# Tuning a minibinder against SdhE, swap by swap

The target was the FAD assembly factor SdhE from Alphaproteobacteria: MTLDHMRLPGNRQAGGKMEEHEERLRKLRMRSWRRGIKEMDLILGPFSDSEIEAMSPADLDLYEVLLNENDQDLYPWITARFSGNHPGPEQFSALLDRVADFARDRLAKKN

The starting design was a 73-residue minibinder: QQEEEDANELSAEALEIFIRISRRFLRGARRNLRRMLRSGRASPREIRKAERKIRELERLLAELIRMYRRAQQ

A model of the two together, with the target as the first chain:
């Protein structure tokens, strides 16, 4: 993938760990934005742009595992939280809460 | 309790989108279950999982519609 097009040749090679981390984030953002169902892009895309850079390594690993789930499962797991229900595997529960809270805050009524 | 719900209410516009999405997923889930039953290849566990998905989506859709009606008031 292209981190400034891999085009600062010395920089990419000199900072291997940082470039690997940035490449990982770029790939996770791509997977969040390029779902098979566009409406999931509205939930996961903005979350990934805003939230994953600051995640702990453990949370980032868990987010990556979450993205392996299909949208037929992810969608109701996330959106049921809008009405106070918390379905889905317990291992994802805190992460699903965080994703849903972010979406709710972004899409809430403005008063 | 009611005040907490109002403080974090989704916009009516967002709820319309989620209602449309939920209806689409529900139609797909129902079609998938019918396909499974016709094929005879799905295990009882797979059929029960498909049925649970349909019930989950039905509950979600009902709640979103309730929220939407509230947001219109």

The site on SdhE was largely helical. Binder helix 1 ran from target L107 and K109, past F82, to a patch around E39 and Y75. Binder helix 2 lay alongside it, covering the target from D73 to S83.

All structures and binding effects described here were computed, and none was measured. Each mutant was built on the baseline, meaning the best design up to that point, and its swaps were carried forward only if it became the new baseline.

## The two helices across target Y75, F82 and L107

Versus the baseline, the mutant carrying A14F, F18L and M67W was predicted to be a far weaker binder. F14 reached target F82 and W67 reached target S83, but L18 lost the phenylalanine's contacts with target I43, T79 and L107. Binder S11 also lost its backbone hydrogen bond to target L107. Added bulk nearby apparently could not replace the central ring.

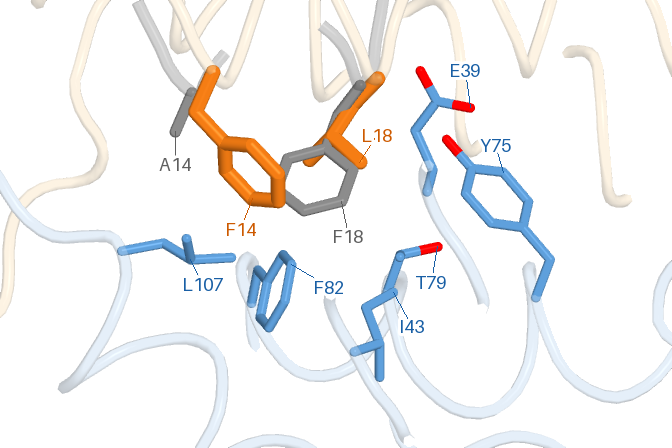
F18L and A14F are shown near target I43, Y75, F82 and L107, with old side chains gray, new ones orange and target residues blue. Only one of the repeated predictions is pictured each time, with dashes for its possible hydrogen bonds; the text follows the consensus of the predictions, so the two can differ.

With F25L, K53N and E56K, the binder was expected to grip the target about as well. L25 kept target I37 and Y75 but let go of D71 and Q72, N53 lost the salt bridge to target D73, and K56 left target P76. Those contacts seemed dispensable in this combination.

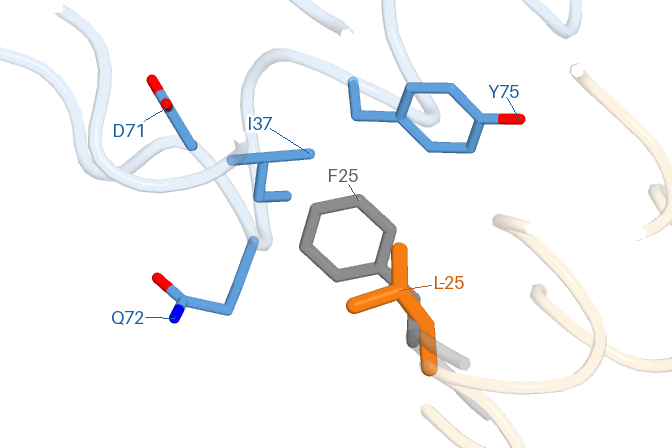
F25L is shown with target I37, D71, Q72 and Y75.

Engineering in N8E, E9L and L10F made the binder a much looser partner in the prediction. The mutant could not be placed reliably, so its contacts were unknown. Removing the salt bridge from E9 to target K109, or enlarging L10 beside target F82, R104 and L107, may have contributed.

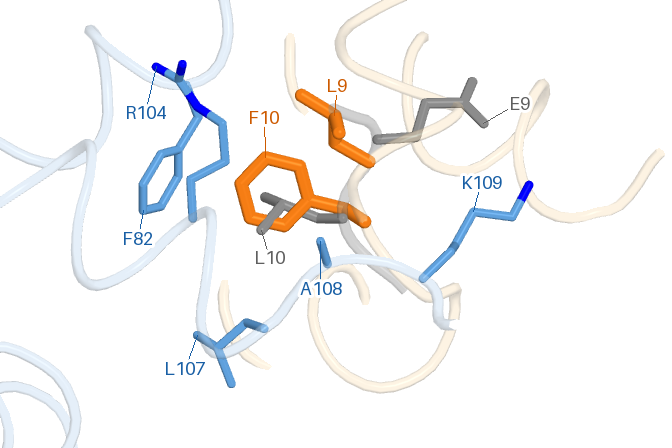
L10F and E9L are laid onto the baseline's pose, near target F82, R104, L107 and K109.

The combination of N8E, F18L and I21K was flagged as probably looser than the baseline in the model. K21 formed a salt bridge with target E39, but binder R24 lost its own. E8 sat near the like-charged target D105, and L18 again lost target I43, T79 and L107. Any of these could have been costly.

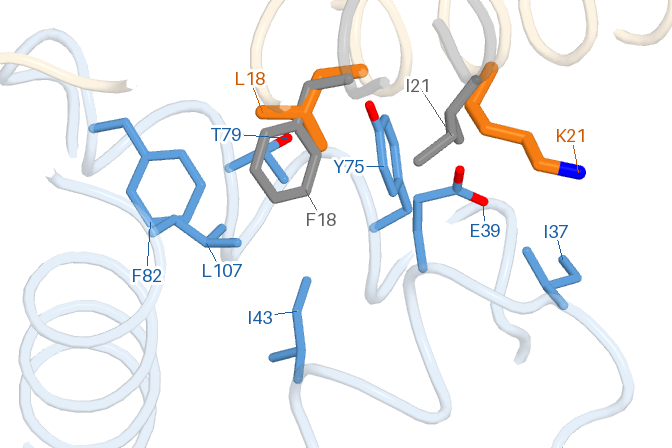
F18L and I21K are shown with target E39, I43, Y75, F82 and L107.

Against the baseline, the R24Q, F25N and L60H mutant was computed to bind far more weakly. No dependable arrangement emerged. The swaps removed the charge that paired with target E39 and put polar groups at two hydrophobic contacts with target Y75, which plausibly left that ring poorly covered.

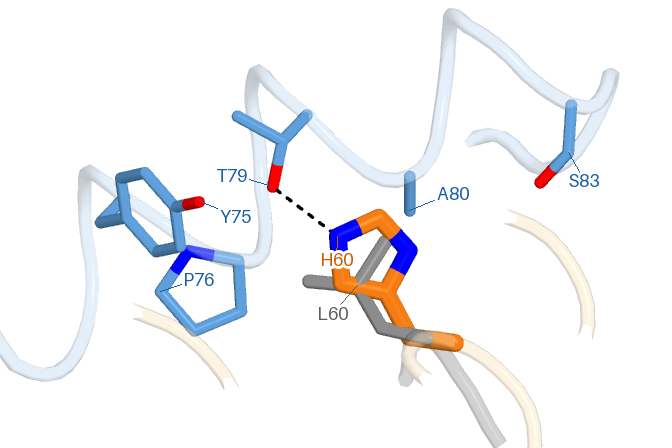
L60H is shown with target Y75, P76, T79, A80 and S83.

With L10F, L60M and M67F, the predicted grip was much worse, and the binder's position was uncertain. L10 and M67 had both touched target F82, while L60 had rested against target Y75, P76, T79 and A80. All the replacements were hydrophobic, suggesting that shape mattered as well as greasiness.

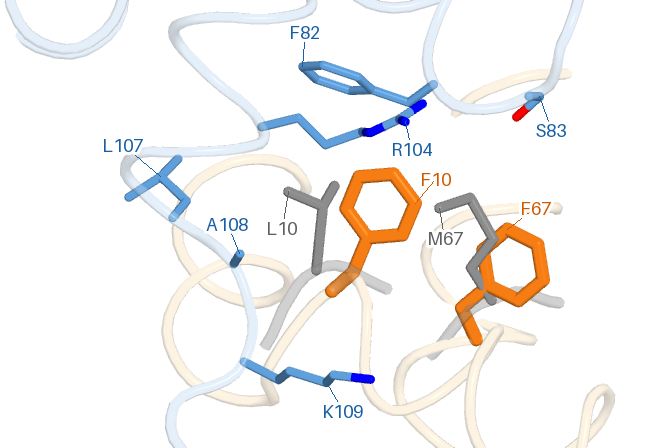
L10F and M67F are shown near target F82, S83, R104 and L107.

Introducing I21G, R59E and L60A gave the target a tighter predicted partner, which became the baseline. G21 only grazed target E39 and Y75, A60 only grazed target A80, and position 59 had no stable contact before or after. Binder S22 gained a backbone hydrogen bond to target Y75, while F18 left target T79. Smaller residues may have let the helices settle better around Y75, though no single swap could be credited.

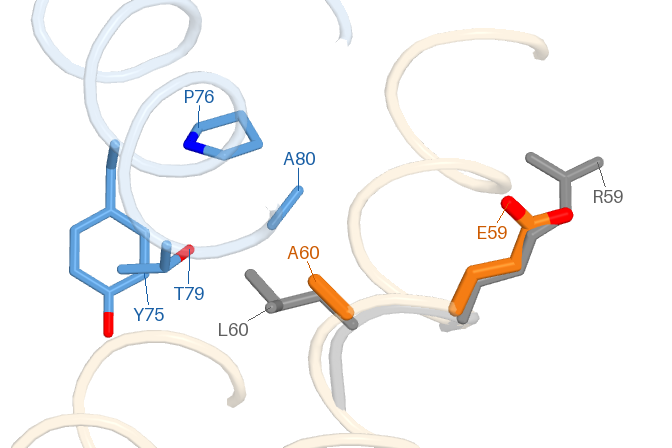
L60A and R59E are shown with target Y75, P76, T79 and A80.

## The rim and the patch around target E39

N8H with E63S came out as probably indistinguishable from the baseline in modelled binding. H8 leaned on target R104, which asparagine had only brushed. Meanwhile S63 drew back from target S83, and binder M67 lost target F82 and S83. The gains and losses may have cancelled.

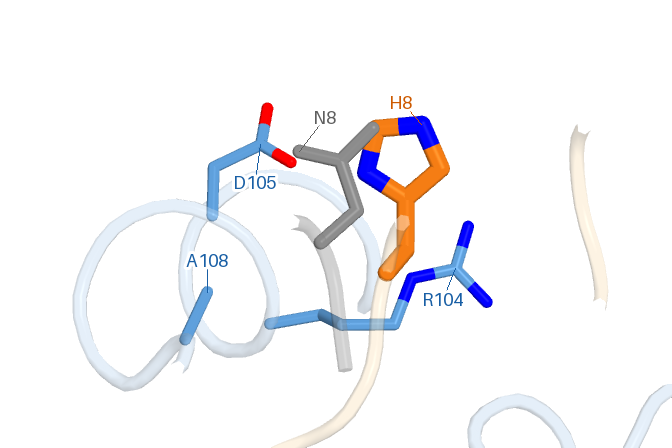
N8H is shown with target R104, D105 and A108.

Compared with the baseline, the G21I and E58K mutant was predicted to be far weaker. It had no trustworthy placement to inspect. Since E58 had made no lasting target contact, restored bulk facing target E39 and Y75 was the likelier cause, although the charge reversal could not be excluded.

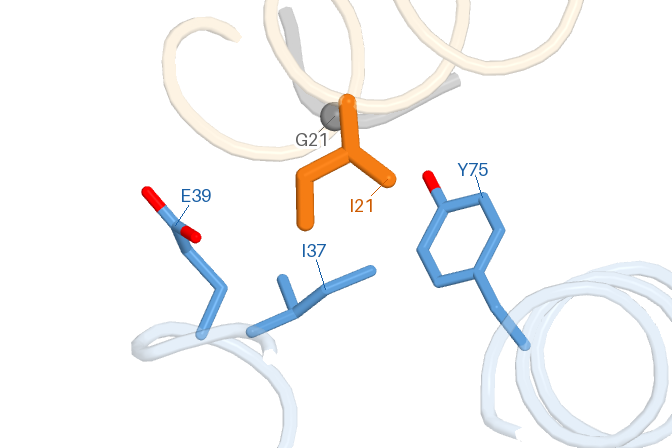
G21I is shown with target I37, E39 and Y75.

With R23K, the binder was modelled as holding the target about equally well. Neither side chain engaged the target consistently, and the swap preserved the positive charge.

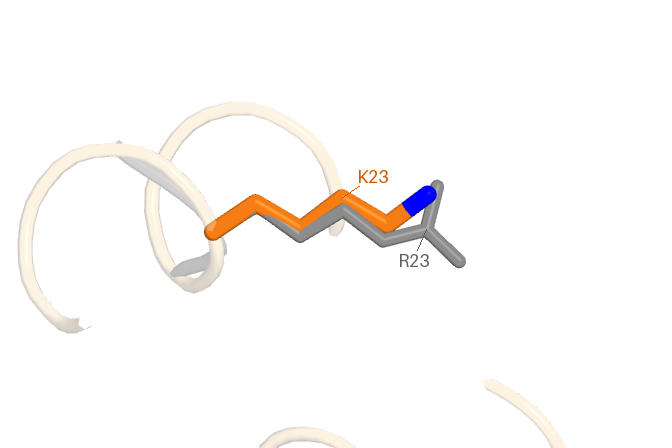
R23K is shown, with no target residue close enough to draw.

Building in E56D left the binder an essentially unchanged partner by prediction. Both acids only skimmed target P87, so shortening the side chain altered little in this pose.

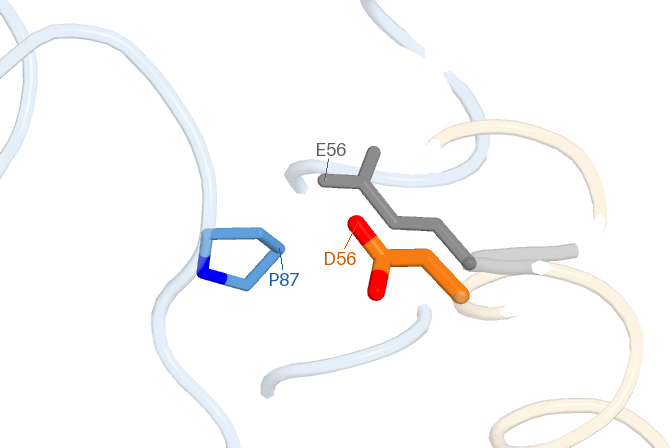
E56D is shown beside target P87.

The pair R20Y and G21L was flagged as much looser in computed binding. Y20, like the arginine, hardly met target E39. L21 made fuller contact with target E39 and Y75 than glycine had, so the contacts alone did not explain the loss. A side chain here may have acted as a spacer between helix and target.

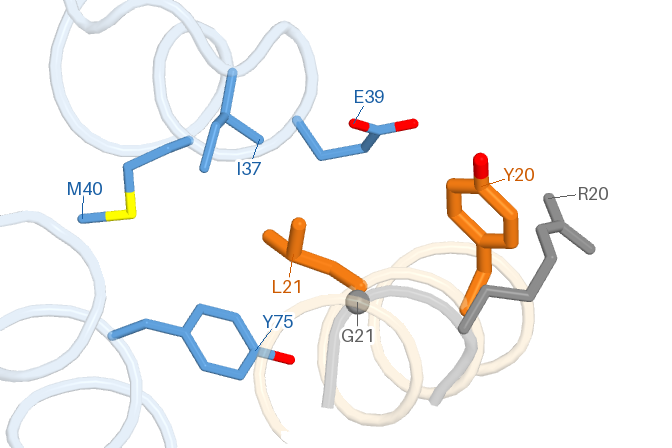
G21L and R20Y are shown with target I37, E39, M40 and Y75.

## Around target Q72, Y75 and A80

Versus the baseline, the A7E, I17M and L57Y mutant was predicted to be about as good a binder. M17 added target E39 to its contact with L42, and Y57 hydrogen-bonded to the backbone of target Q72. Perhaps offsetting this, binder S22 lost its hydrogen bonds to target Y75, F18 left target L42, and E7 gave up a faint contact with target A108.

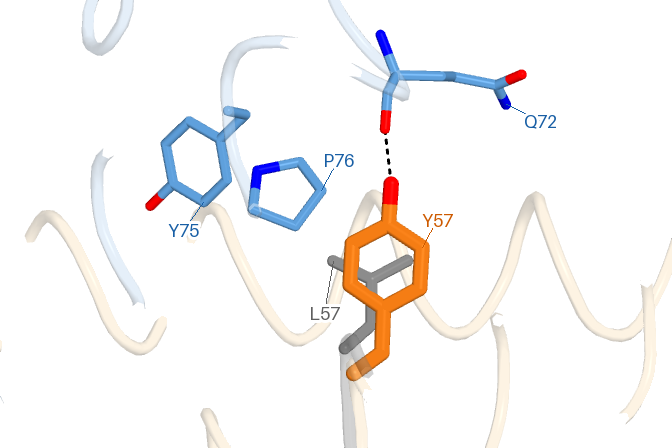
L57Y is shown with target Q72, Y75 and P76.

With S22T and E56D, the binder was expected to grip better, and this mutant became the baseline. T22 kept a hydrogen bond to target Y75, and D56 met target A80 as the pose shifted. Binder L15 gained target L107 and I17 gained target K38 and E39, while E9 and L10 shed contacts. Because E56D alone had changed little, the threonine probably made the difference, by itself or together with the aspartate.

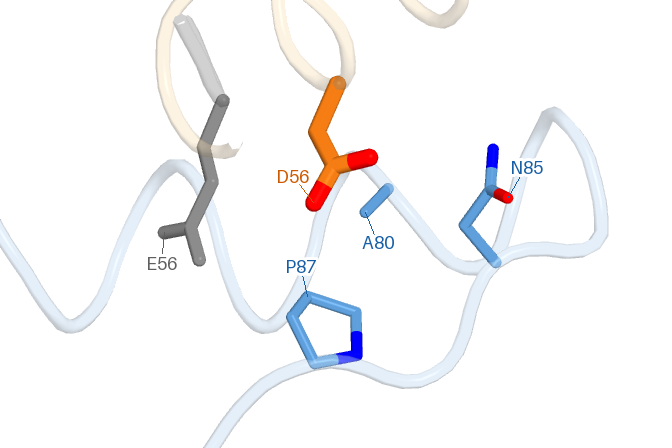
E56D is shown with target A80, N85 and P87.

When R23K was engineered into this baseline, the predicted affinity stayed about the same. Even in the shifted pose, neither arginine nor lysine found a stable partner on the target.

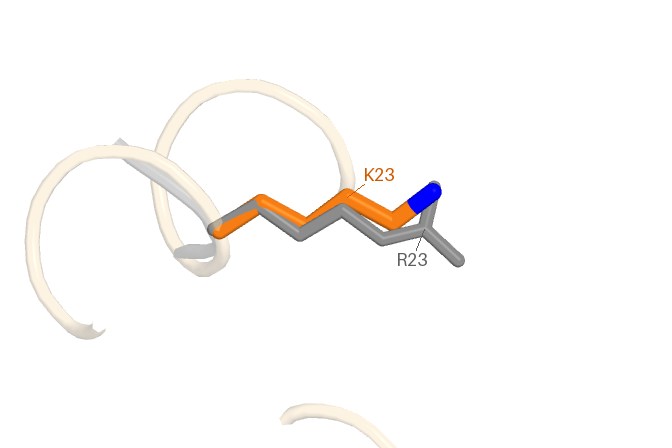
R23K is shown, with no target residue within drawing range.

G21R together with F25R registered as far looser than the baseline in the prediction. R21 formed a salt bridge with target E39 while binder R24 lost its own, the same trade seen with K21. R25 hydrogen-bonded to target Q72 and stayed against Y75, but lost the ring's contacts with target I37, E39 and D71. The new polar bonds apparently did not repay the added bulk and lost packing.

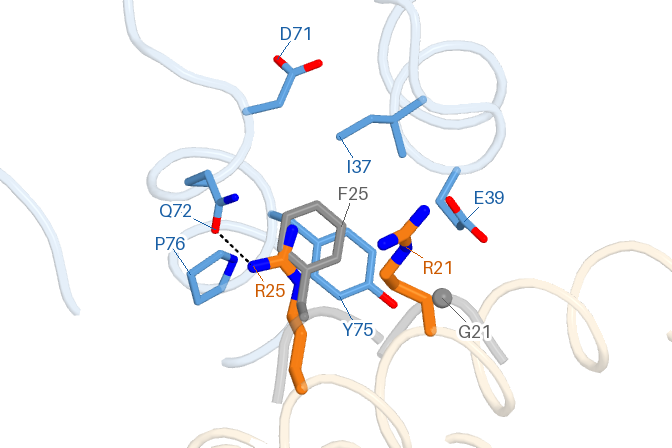
F25R and G21R are shown near target I37, E39, D71, Q72 and Y75.

## The target's C-terminal tail and N85 loop

Relative to the baseline, the S11I mutant was predicted to be the stronger binder, and it took over as baseline. Serine had hydrogen-bonded to the backbone of target L107, whereas isoleucine nestled against L107 and K110. Binder E4 gained target N111 and N8 bonded to the backbone of target K110, although K53 lost its salt bridge to target D73. The gain belonged to this one swap, probably because a branched hydrocarbon suited the leucine and the lysine's nonpolar stem.

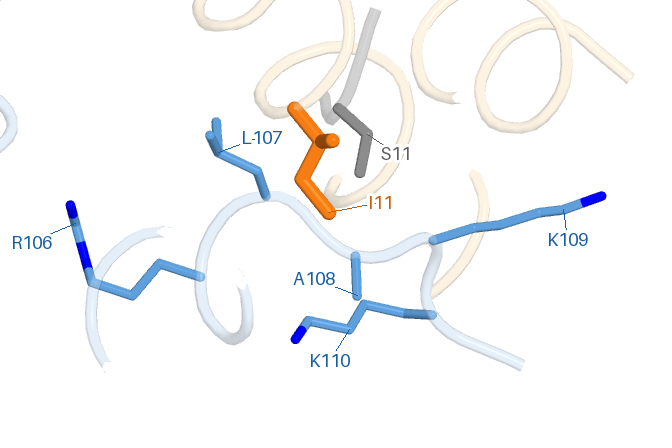
S11I is shown with target R106, L107, A108, K109 and K110.

With D56E and A71V, the computed grip was about the same. The longer E56 kept target A80 and N85 and reached P87, and V71 made fuller contact with target K109. Binder A60, however, lost its backbone hydrogen bond to target S83. Extra contact at the edges seemed to bring no net benefit.

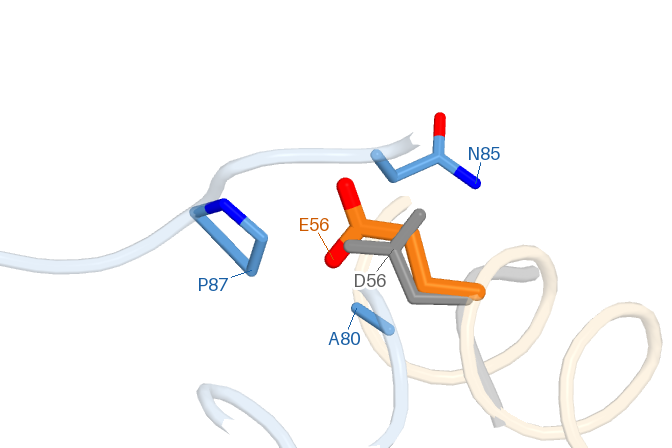
D56E is shown with target A80, N85 and P87.

Putting in R24F and E59R was predicted to leave the target with a similarly tight partner. F24 gave up the salt bridge to target E39, and R59 lost the hydrogen bond to target N85, while binder L57 gained target Y75. Neither polar link appeared essential.

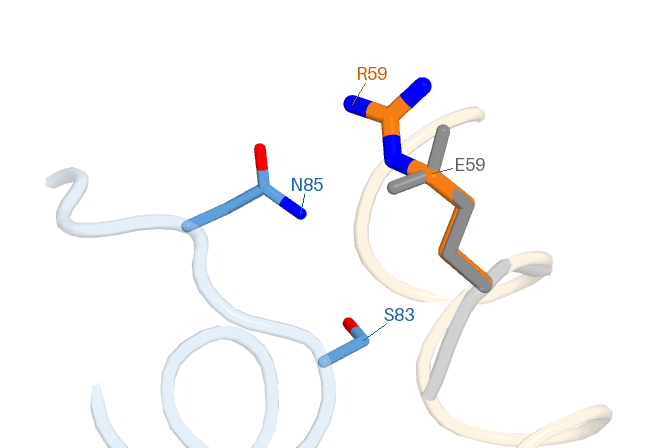
E59R is shown with target S83 and N85.

## The whole interface

The best design overall carried S11I, I21G, S22T, E56D, R59E and L60A: QQEEEDANELIAEALEIFIRGTRRFLRGARRNLRRMLRSGRASPREIRKAERKIRDLEEALAELIRMYRRAQQ

It was predicted to bind far better than the starting design, and its interface was modelled with confidence.

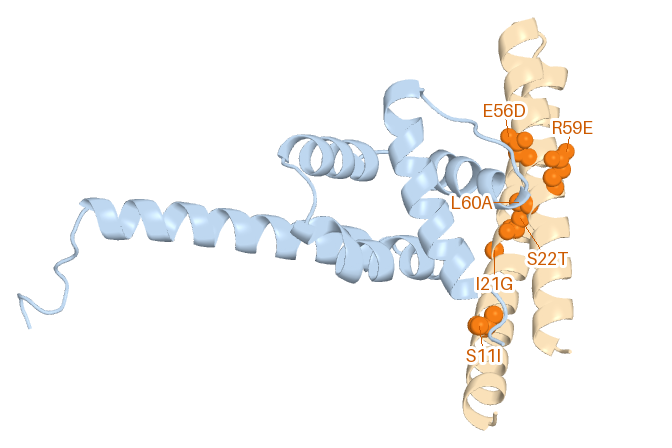
The final complex is shown with the target pale blue, the binder pale orange and the side chains that differ from the start as orange spheres.

On helix 1, the predictions favored large hydrophobic residues on either side of a very small one. Binder F18 covered target L42, I43, Y75 and L107, and F25 covered target I37, Q72 and Y75, with leucine tolerated at 25 in one combination. Between them, the preferred residues were glycine at 21 and a threonine at 22 that hydrogen-bonded to target Y75. Isoleucine at 11 engaged the target's tail and was the only swap to improve predicted binding alone.

On helix 2, the favored design had a small alanine at 60 against target T79 and an acid at 56 beside target A80, with hydrophobic L57, L64 and M67 meeting target P76, F82 and L107, respectively. The salt bridges from binder positions 24 and 53 appeared optional.

The predictions disfavored mutants with leucine at 18, bulky residues at 21, polar or charged residues at 25, or aromatic rings at 10 and 67. Each of those swaps came with others, so they are patterns to avoid rather than isolated causes.